Student: What surface does this minibinder cover on its target, the ribonuclease P protein component from Stomatobaculum?

The target sequence is: MRRFPSIKDNCEFRQIYESGGTRADRNLVLYLCFRPAGDSRIGISASKKIGNSVVRHRVTRVLREIFRLHRHAFTSPCDLIFVVRKDGAKQDYRTLEASFLKLCRAQGILEEARC

The 94-residue starting binder is: GLERELEEAAKAILESKKSAREKLREAYKLAKVVRALGDERLMRAFKRDVVRQAFEAGLSPKMALVFAMVVSAVRVDPNITEDDVERMYEFGQQ

Backbone model:
Amino acid sequence: MRRFPSIKDNCEFRQIYESGGTRADRNLVLYLCFRPAGDSRIGISASKKIGNSVVRHRVTRVLREIFRLHRHAFTSPCDLIFVVRKDGAKQDYRTLEASFLKLCRAQGILEEARC
Amino acid sequence: GLERELEEAAKAILESKKSAREKLREAYKLAKVVRALGDERLMRAFKRDVVRQAFEAGLSPKMALVFAMVVSAVRVDPNITEDDVERMYEFGQQ
Repeated sequence: MRRFPSIKDNCEFRQIYESGGTRADRNLVLYLCFRPAGDSRIGISASKKIGNSVVRHRVTRVLREIFRLHRHAFTSPCDLIFVVRKDGAKQDYRTLEASFLKLCRAQGILEEARC
Repeated sequence: GLERELEEAAKAILESKKSAREKLREAYKLAKVVRALGDERLMRAFKRDVVRQAFEAGLSPKMALVFAMVVSAVRVDPNITEDDVERMYEFGQQ
């Protein structure tokens, strides 16, 4: 008989996943989970259907750089998971940055002072 | 009532013998139905039920997260496609 993993061990993860939120635009889907402590982290899903390995590597690099440059402005530690949509794979840096910031602001994790 | 029926459906999905991919696809389809009802309380309750059932079924925290991602995505964007769901499933397999 398999026991469900201890509620105590999983309680923190369960609350995070249940409270996490999603925002999307034509370029990206963002799922955000707040972390109880630690540094924010980014995960990126760039399917083979959005482009070849060069396209996928590029969009992943761009999103990681945008994260690196803006993470200091996050109001809370969080895990950000981006799913790259087909339209997003083709966008330039500035367009992807605009999407990144818009979706993050919609989730309430960025301060407005960074114009 | 309807909330109880949705809870039972979430349980049935997660307790089935189907693959995680198939379970996720079923959760996606039901989330679209729930969204069509237009009641945010039902959608939030359904997300909570699916996540709880994923943990009770012994799925990894990462795979339980994928179920949360799919339901939340359907909640905010009615045009989320099965291709989007497959990409989220692939994230869970990394």

Tutor: It covers one face of a beta sheet and a neighboring helix, including target Phe13 and Tyr17 on the helix, Tyr31, Ser45 and Ile81 on the strands, and Arg85 in a loop. All structures and outcomes here are computed rather than measured. Each step makes substitutions in the current lead, the best binder so far.

Student: What happens with Pro61Val/Ala68Asn/Arg87Thr/Phe91Asn?

Tutor: It gives a predicted gain and becomes the current lead. On binder helix 4, position 61 trades target Tyr17 for Ile7, while Asn68 only grazes target Ile16. On helix 5, Thr87 rests against target Ser45, Ser47 and Val83, hydrogen bonding to Ser47, and Asn91 gives up target Ile81 but hydrogen bonds to Ser45. The whole binder shifts, adding contacts with target Arg85 and Lys49 and losing Lys47's bonds to the target backbone. No single substitution can take the credit.

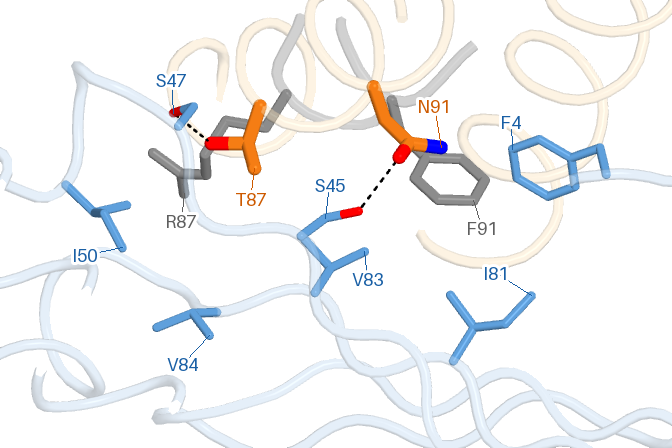
Arg87Thr and Phe91Asn near target Ser45, Ser47, Ile81 and Val83, with old side chains gray, new ones orange and target residues blue. The close-ups each come from a single predicted structure, whose polar contacts are dashed; the description keeps to bonds found in a majority of the models.

Student: How does Ser72His fare on helix 4?

Tutor: The modelled interaction gets much weaker, so serine stays. Binder Ser72 sits against target Thr22, whereas the histidine variant cannot be placed reliably. A ring may be too bulky here, though there are no new contacts to confirm that.

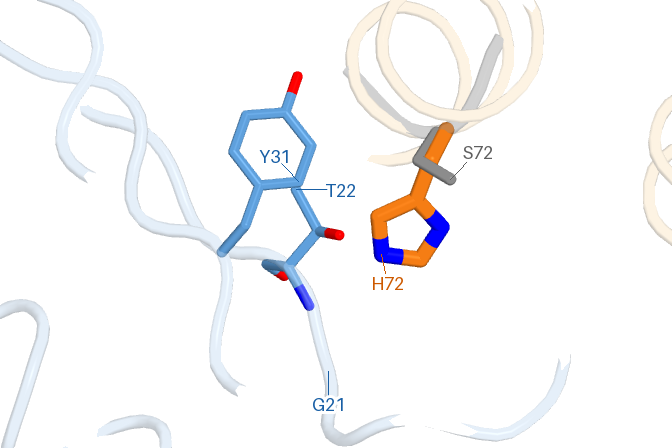
Ser72His laid onto the earlier design's pose, beside target Gly21, Thr22 and Tyr31.

Student: And Val76Ser, a turn farther along?

Tutor: That is a large predicted loss. Binder Val76 leans on target Thr22, and with serine the binding arrangement becomes uncertain. The smaller, polar side chain probably removes useful nonpolar contact.

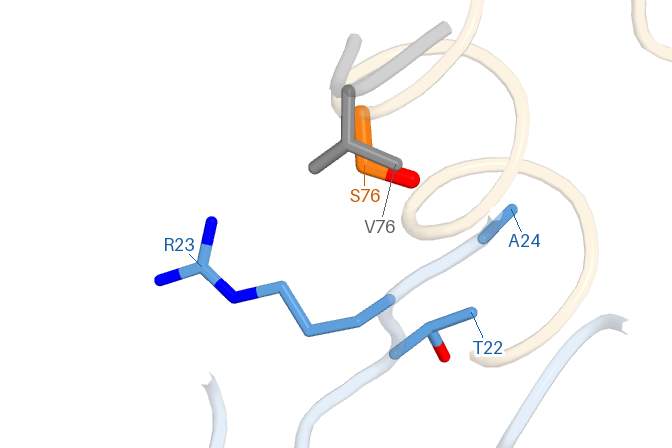
Val76Ser beside target Thr22, Arg23 and Ala24.

Student: What does Arg48Phe do on helix 3?

Tutor: The modelled interaction gets stronger, and Phe48 is carried forward. Arginine only brushes target Tyr17, but phenylalanine settles against both Phe13 and Tyr17. These aromatic target residues plausibly suit another ring better than a flexible, charged chain.

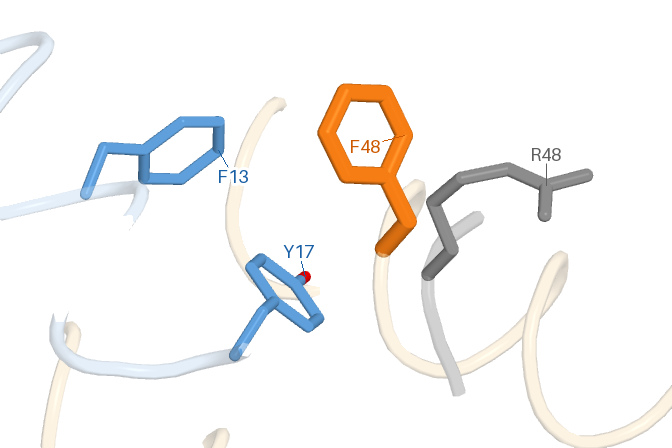
Arg48Phe beside target Phe13 and Tyr17.

Student: What about Met88Tyr on helix 5?

Tutor: A large predicted loss follows, so methionine remains. Binder Met88 touches target Val83, while the tyrosine variant finds no dependable placement. Perhaps methionine can bend to fit this nonpolar spot where a rigid ring with a hydroxyl cannot.

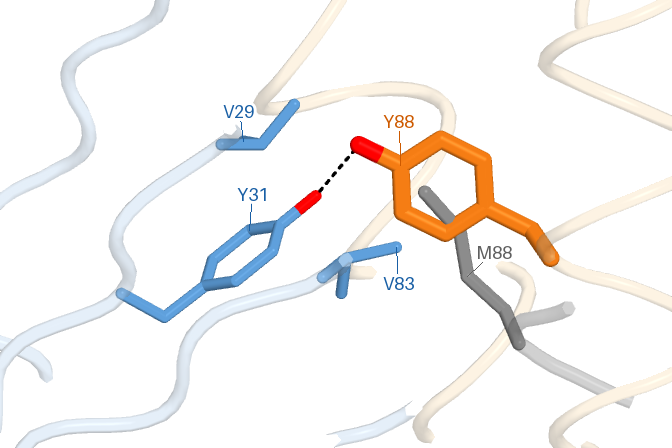
Met88Tyr near target Val29, Tyr31 and Val83.

Student: How does the reversion Asn91Phe turn out?

Tutor: It brings a large predicted gain and becomes the current lead. Asparagine contacts target Ser45, whereas phenylalanine spans Gly43, Ser45 and Ile81, with a backbone hydrogen bond to Ser45. Glycine has no side chain, which likely leaves room for a ring against the sheet. Binder Asn68, Met69 and Asp77 also pick up target Tyr31, Ile81 and Ala24, respectively. This suggests that the earlier combination improved despite Phe91Asn.

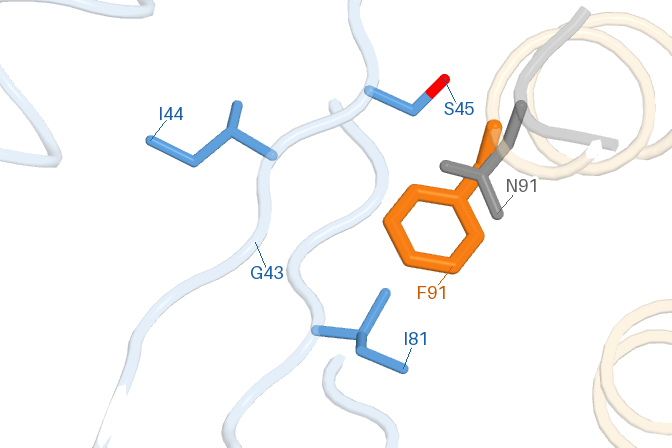
Asn91Phe beside target Gly43, Ile44, Ser45 and Ile81.

Student: What comes of Met69Trp on helix 4?

Tutor: The modelled interaction gets far weaker. Binder Met69 lies against target Tyr31 and Ile81. Tryptophan keeps both and adds Thr22, Val29, Leu30 and Val83, but binder Asn68 loses its packing against target Tyr31, and contacts with target Arg23 and the Ile44 backbone go too. Its bulk may displace its neighbors, so touching more residues need not mean fitting better.

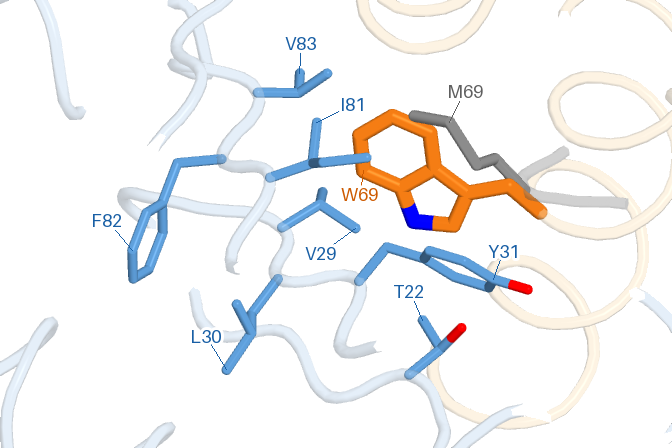
Met69Trp among target Thr22, Val29, Tyr31, Ile81 and Val83.

Student: Does Phe48Tyr change anything?

Tutor: The prediction is essentially unchanged, and the current lead keeps phenylalanine. Either ring meets target Phe13 and Tyr17, so the aromatic surface seems to matter and the hydroxyl to add little.

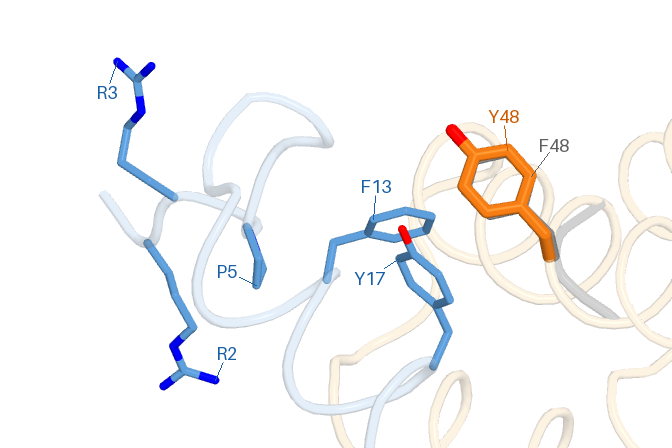
Phe48Tyr near target Pro5, Phe13 and Tyr17.

Student: Where does Val76Leu take the design?

Tutor: To a large predicted loss. Valine touches target Thr22 and Arg23, but leucine keeps only Thr22. Binder Asn68 also stops packing against target Tyr31, despite new contacts elsewhere. With serine also unfavorable, this position appears to need valine's compact, branched shape as well as its nonpolar character.

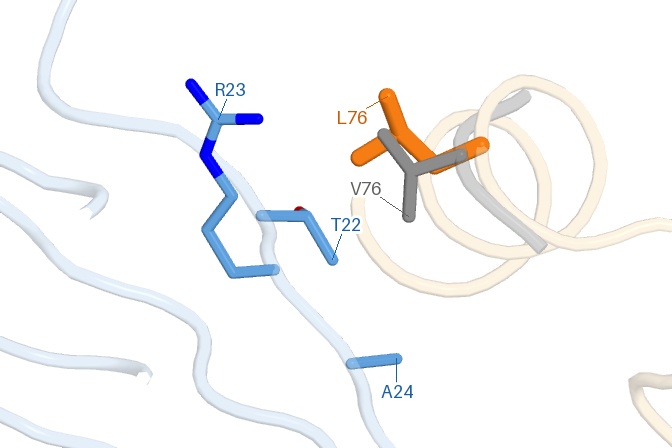
Val76Leu beside target Thr22, Arg23 and Ala24.

Student: What is the result of Phe91Arg?

Tutor: The modelled interaction gets much weaker. Arginine hydrogen bonds to target Ser45 and reaches Ile81, but lacks the ring's packing against Gly43 and Ser45. Binder Met69 loses target Ile81, and binder Thr87 loses its backbone bond to Ser45. A charged chain seems a poor replacement for a flat, nonpolar face.

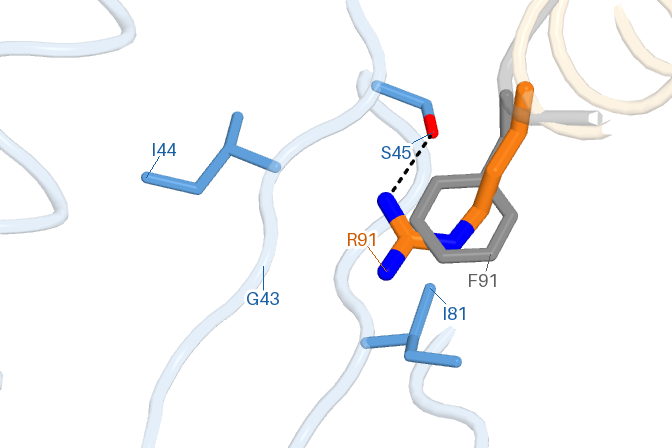
Phe91Arg beside target Gly43, Ser45 and Ile81.

Student: And Arg44Lys/Arg52Glu/Phe55Met/Glu56Ser, all on helix 3?

Tutor: Together they give a predicted loss, and none is kept. In the current lead, Phe55 nestles among target Ile7, Phe13 and Ile16, Arg52 touches target Phe13, and Arg44 skims target Tyr17. Position 56 has no lasting contact, and after this step neither do the other three. The binder shifts, and its Phe48 loses both aromatic partners. Removing the Phe55 ring is a plausible cause, but this step does not isolate it.

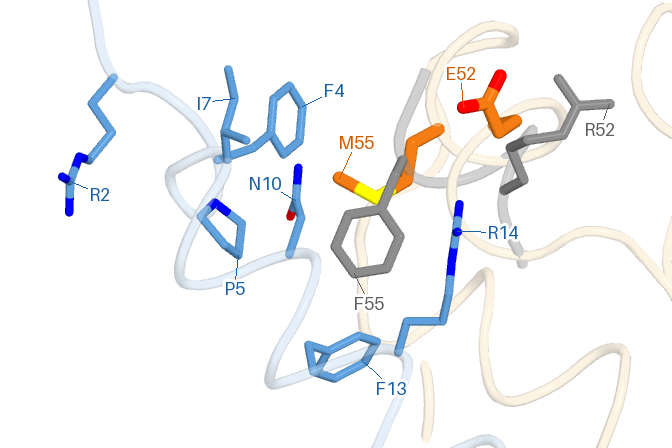
Phe55Met and Arg52Glu near target Ile7, Asn10, Phe13 and Arg14.

Student: How about Phe55Ser/Met69Ile/Asp77Ile/Glu86Ala?

Tutor: The predicted loss is large. Binder Ser55 retains only target Phe13, losing Ile7 and Ile16. In the binder's loop, Ile77 touches target Ala24 and Val29 but cannot form aspartate's salt bridge to Arg85. Binder Ile69 still meets target Tyr31 and Ile81, and Ala86 still meets target Lys49. The lost ring and lost charges could all contribute.

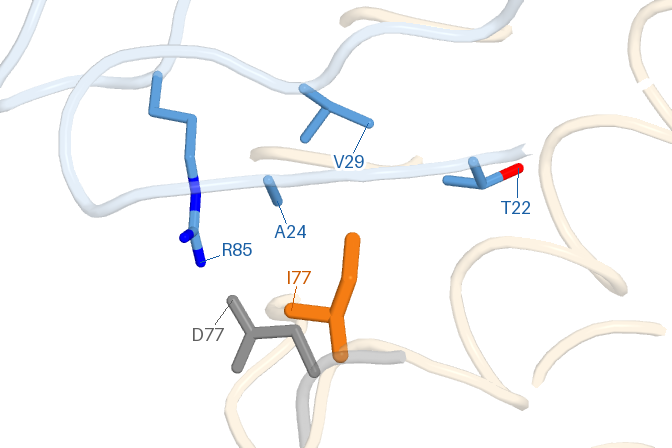
Asp77Ile near target Ala24, Val29 and Arg85.

Student: What follows from Asp49Trp/Asp77Trp/Asp84Met/Phe91Leu?

Tutor: The modelled interaction gets far weaker, with no trustworthy arrangement of the complex. Binder Asp49 has no stable target contact to lose, but Asp77 and Asp84 both form salt bridges with target Arg85, and binder Phe91 covers the patch around target Gly43. Removing those acids and the ring together may explain the result, though their shares cannot be separated.

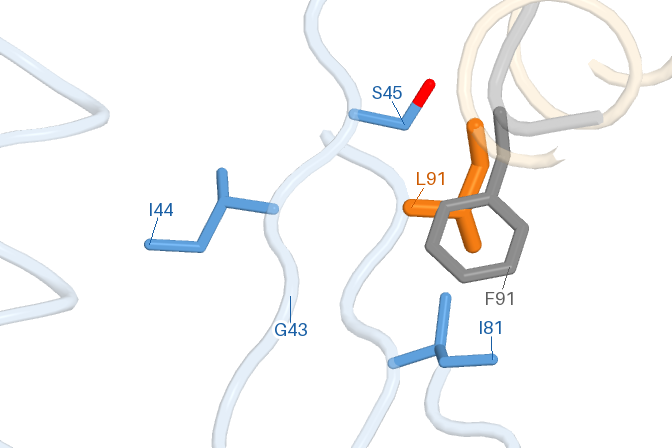
Phe91Leu beside target Gly43, Ser45 and Ile81.

Student: What does the reversion Asn68Ala show?

Tutor: Predicted binding holds about level, and asparagine stays. Binder Asn68 lies against target Ile16 and Tyr31, hydrogen bonding to the former's backbone and to the latter, while alanine hardly reaches either. New contacts from binder Leu65 to target Ile81 and from Ser72 to target Tyr31 may compensate. Hydrogen bonds can also yield little overall, because the partners must give up bonds to water.

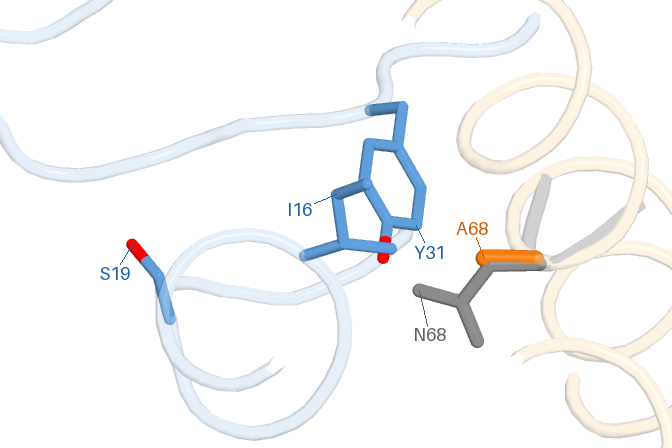
Asn68Ala near target Ile16, Ser19 and Tyr31.

Student: And Asp77Glu in the loop?

Tutor: There is no clear predicted gain or loss, so aspartate remains. Glutamate keeps the contact with target Ala24 but not the salt bridge to Arg85. That particular bridge therefore looks dispensable, at least when the position stays acidic and binder Asp84 is present.

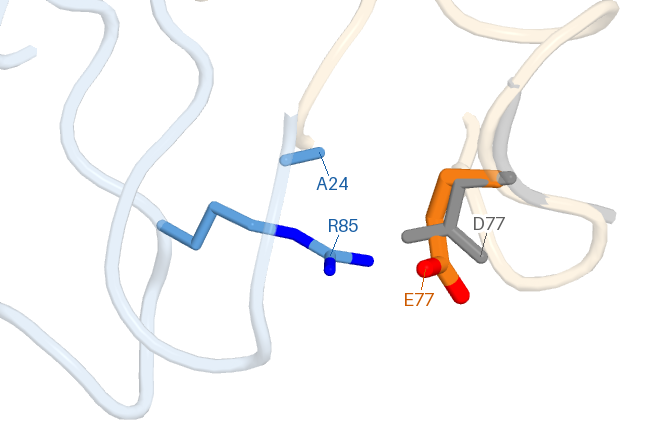
Asp77Glu beside target Ala24 and Arg85.

Student: How does Ser72Thr compare?

Tutor: The modelled interaction is about as strong as before, and the current lead stands. Serine rests against target Thr22, while threonine hydrogen bonds to it. Taken with histidine, this suggests that the site accepts small side chains but has limited room.

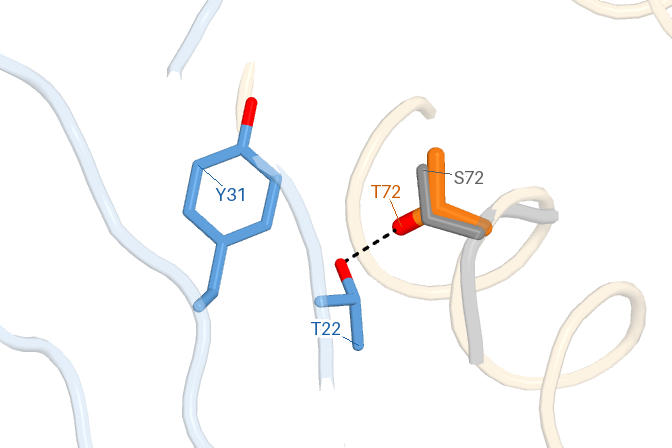
Ser72Thr beside target Thr22 and Tyr31.

Student: What happens with Leu65Trp on helix 4?

Tutor: This step is a predicted loss. Leucine contacts target Ile16 and Tyr31, whereas tryptophan meets Ile81 instead. Binder Met69 gains a backbone hydrogen bond to target Tyr31, but Asn68 loses its hydrogen bonds and Arg52 leaves target Phe13. The larger ring probably disturbs how the helix sits.

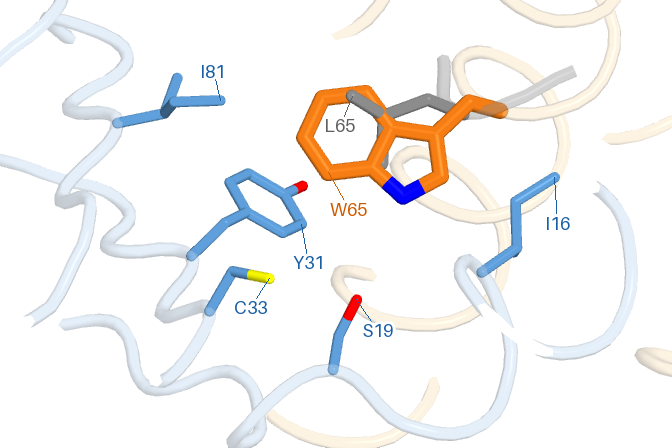
Leu65Trp among target Ile16, Tyr31, Cys33 and Ile81.

Student: What about Ala12Lys on helix 1?

Tutor: The prediction hardly moves, and alanine stays. Neither side chain holds a contact with the target, which presumably explains the tolerance. Binder Lys47 gains a contact with target Tyr17, to no evident benefit.

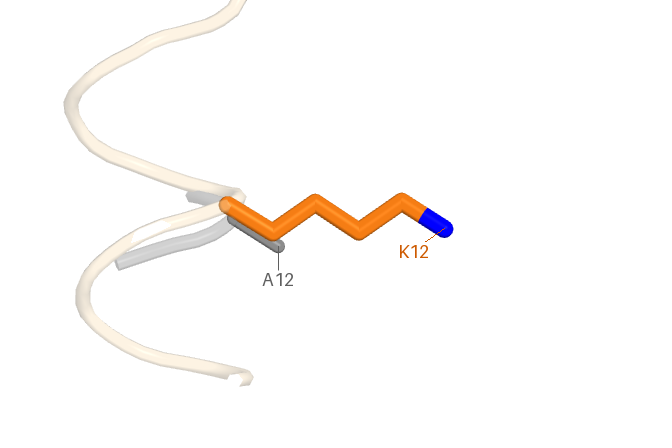
Ala12Lys, with no target residue close enough to be drawn.

Student: And Phe91Tyr?

Tutor: Predicted binding is much the same, so phenylalanine is retained. Tyrosine covers the same target residues, Gly43, Ser45 and Ile81, and preserves the backbone hydrogen bond to Ser45. Set beside asparagine and arginine, it points to the aromatic ring as the useful feature.

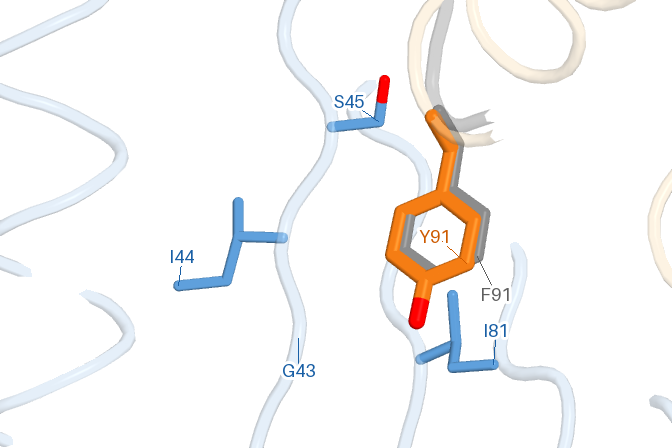
Phe91Tyr beside target Gly43, Ser45 and Ile81.

Student: Which design comes out best overall?

Tutor: The one reached with Asn91Phe, a large predicted gain over the start, with a confidently modelled interface. It carries Arg48Phe/Pro61Val/Ala68Asn/Arg87Thr, with position 91 back at its original phenylalanine.

Its sequence is: GLERELEEAAKAILESKKSAREKLREAYKLAKVVRALGDERLMRAFKFDVVRQAFEAGLSVKMALVFNMVVSAVRVDPNITEDDVETMYEFGQQ

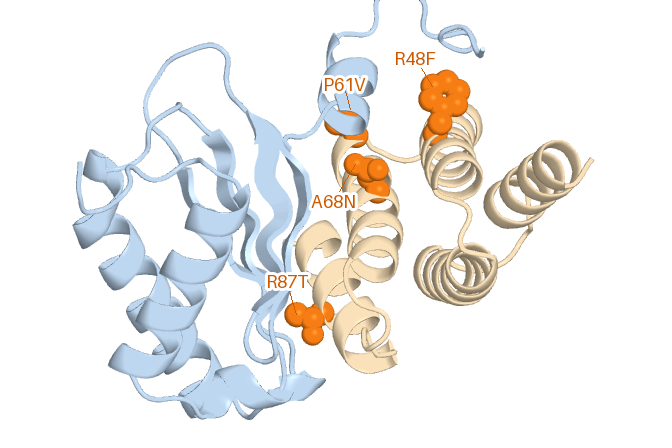
The whole final complex, with the target pale blue, the binder pale orange and side chains that differ from the start as orange spheres.

Student: So what does this target want from a binder?

Tutor: The predictions most clearly favor phenylalanine or tyrosine at two binder positions: 48, against target Phe13 and Tyr17, and 91, over target Gly43, Ser45 and Ile81. Between them, they favor moderately sized nonpolar side chains: Leu65 and Met69 around target Tyr31, Val76 against target Thr22 and Arg23, and Met88 against target Val29 and Val83. Position 72 suits a small serine or threonine.

Binder Phe55 against the target helix, Thr87 beside target Ser47 and acidic residues near target Arg85 also look useful, although that evidence comes from combined substitutions. Position 68 accepts either asparagine or alanine.

The predictions argue against bulky rings at binder positions 65, 69, 72 and 88, against serine or leucine at 76, and against trading the ring at 91 for asparagine or arginine, even when the replacement offers a hydrogen bond.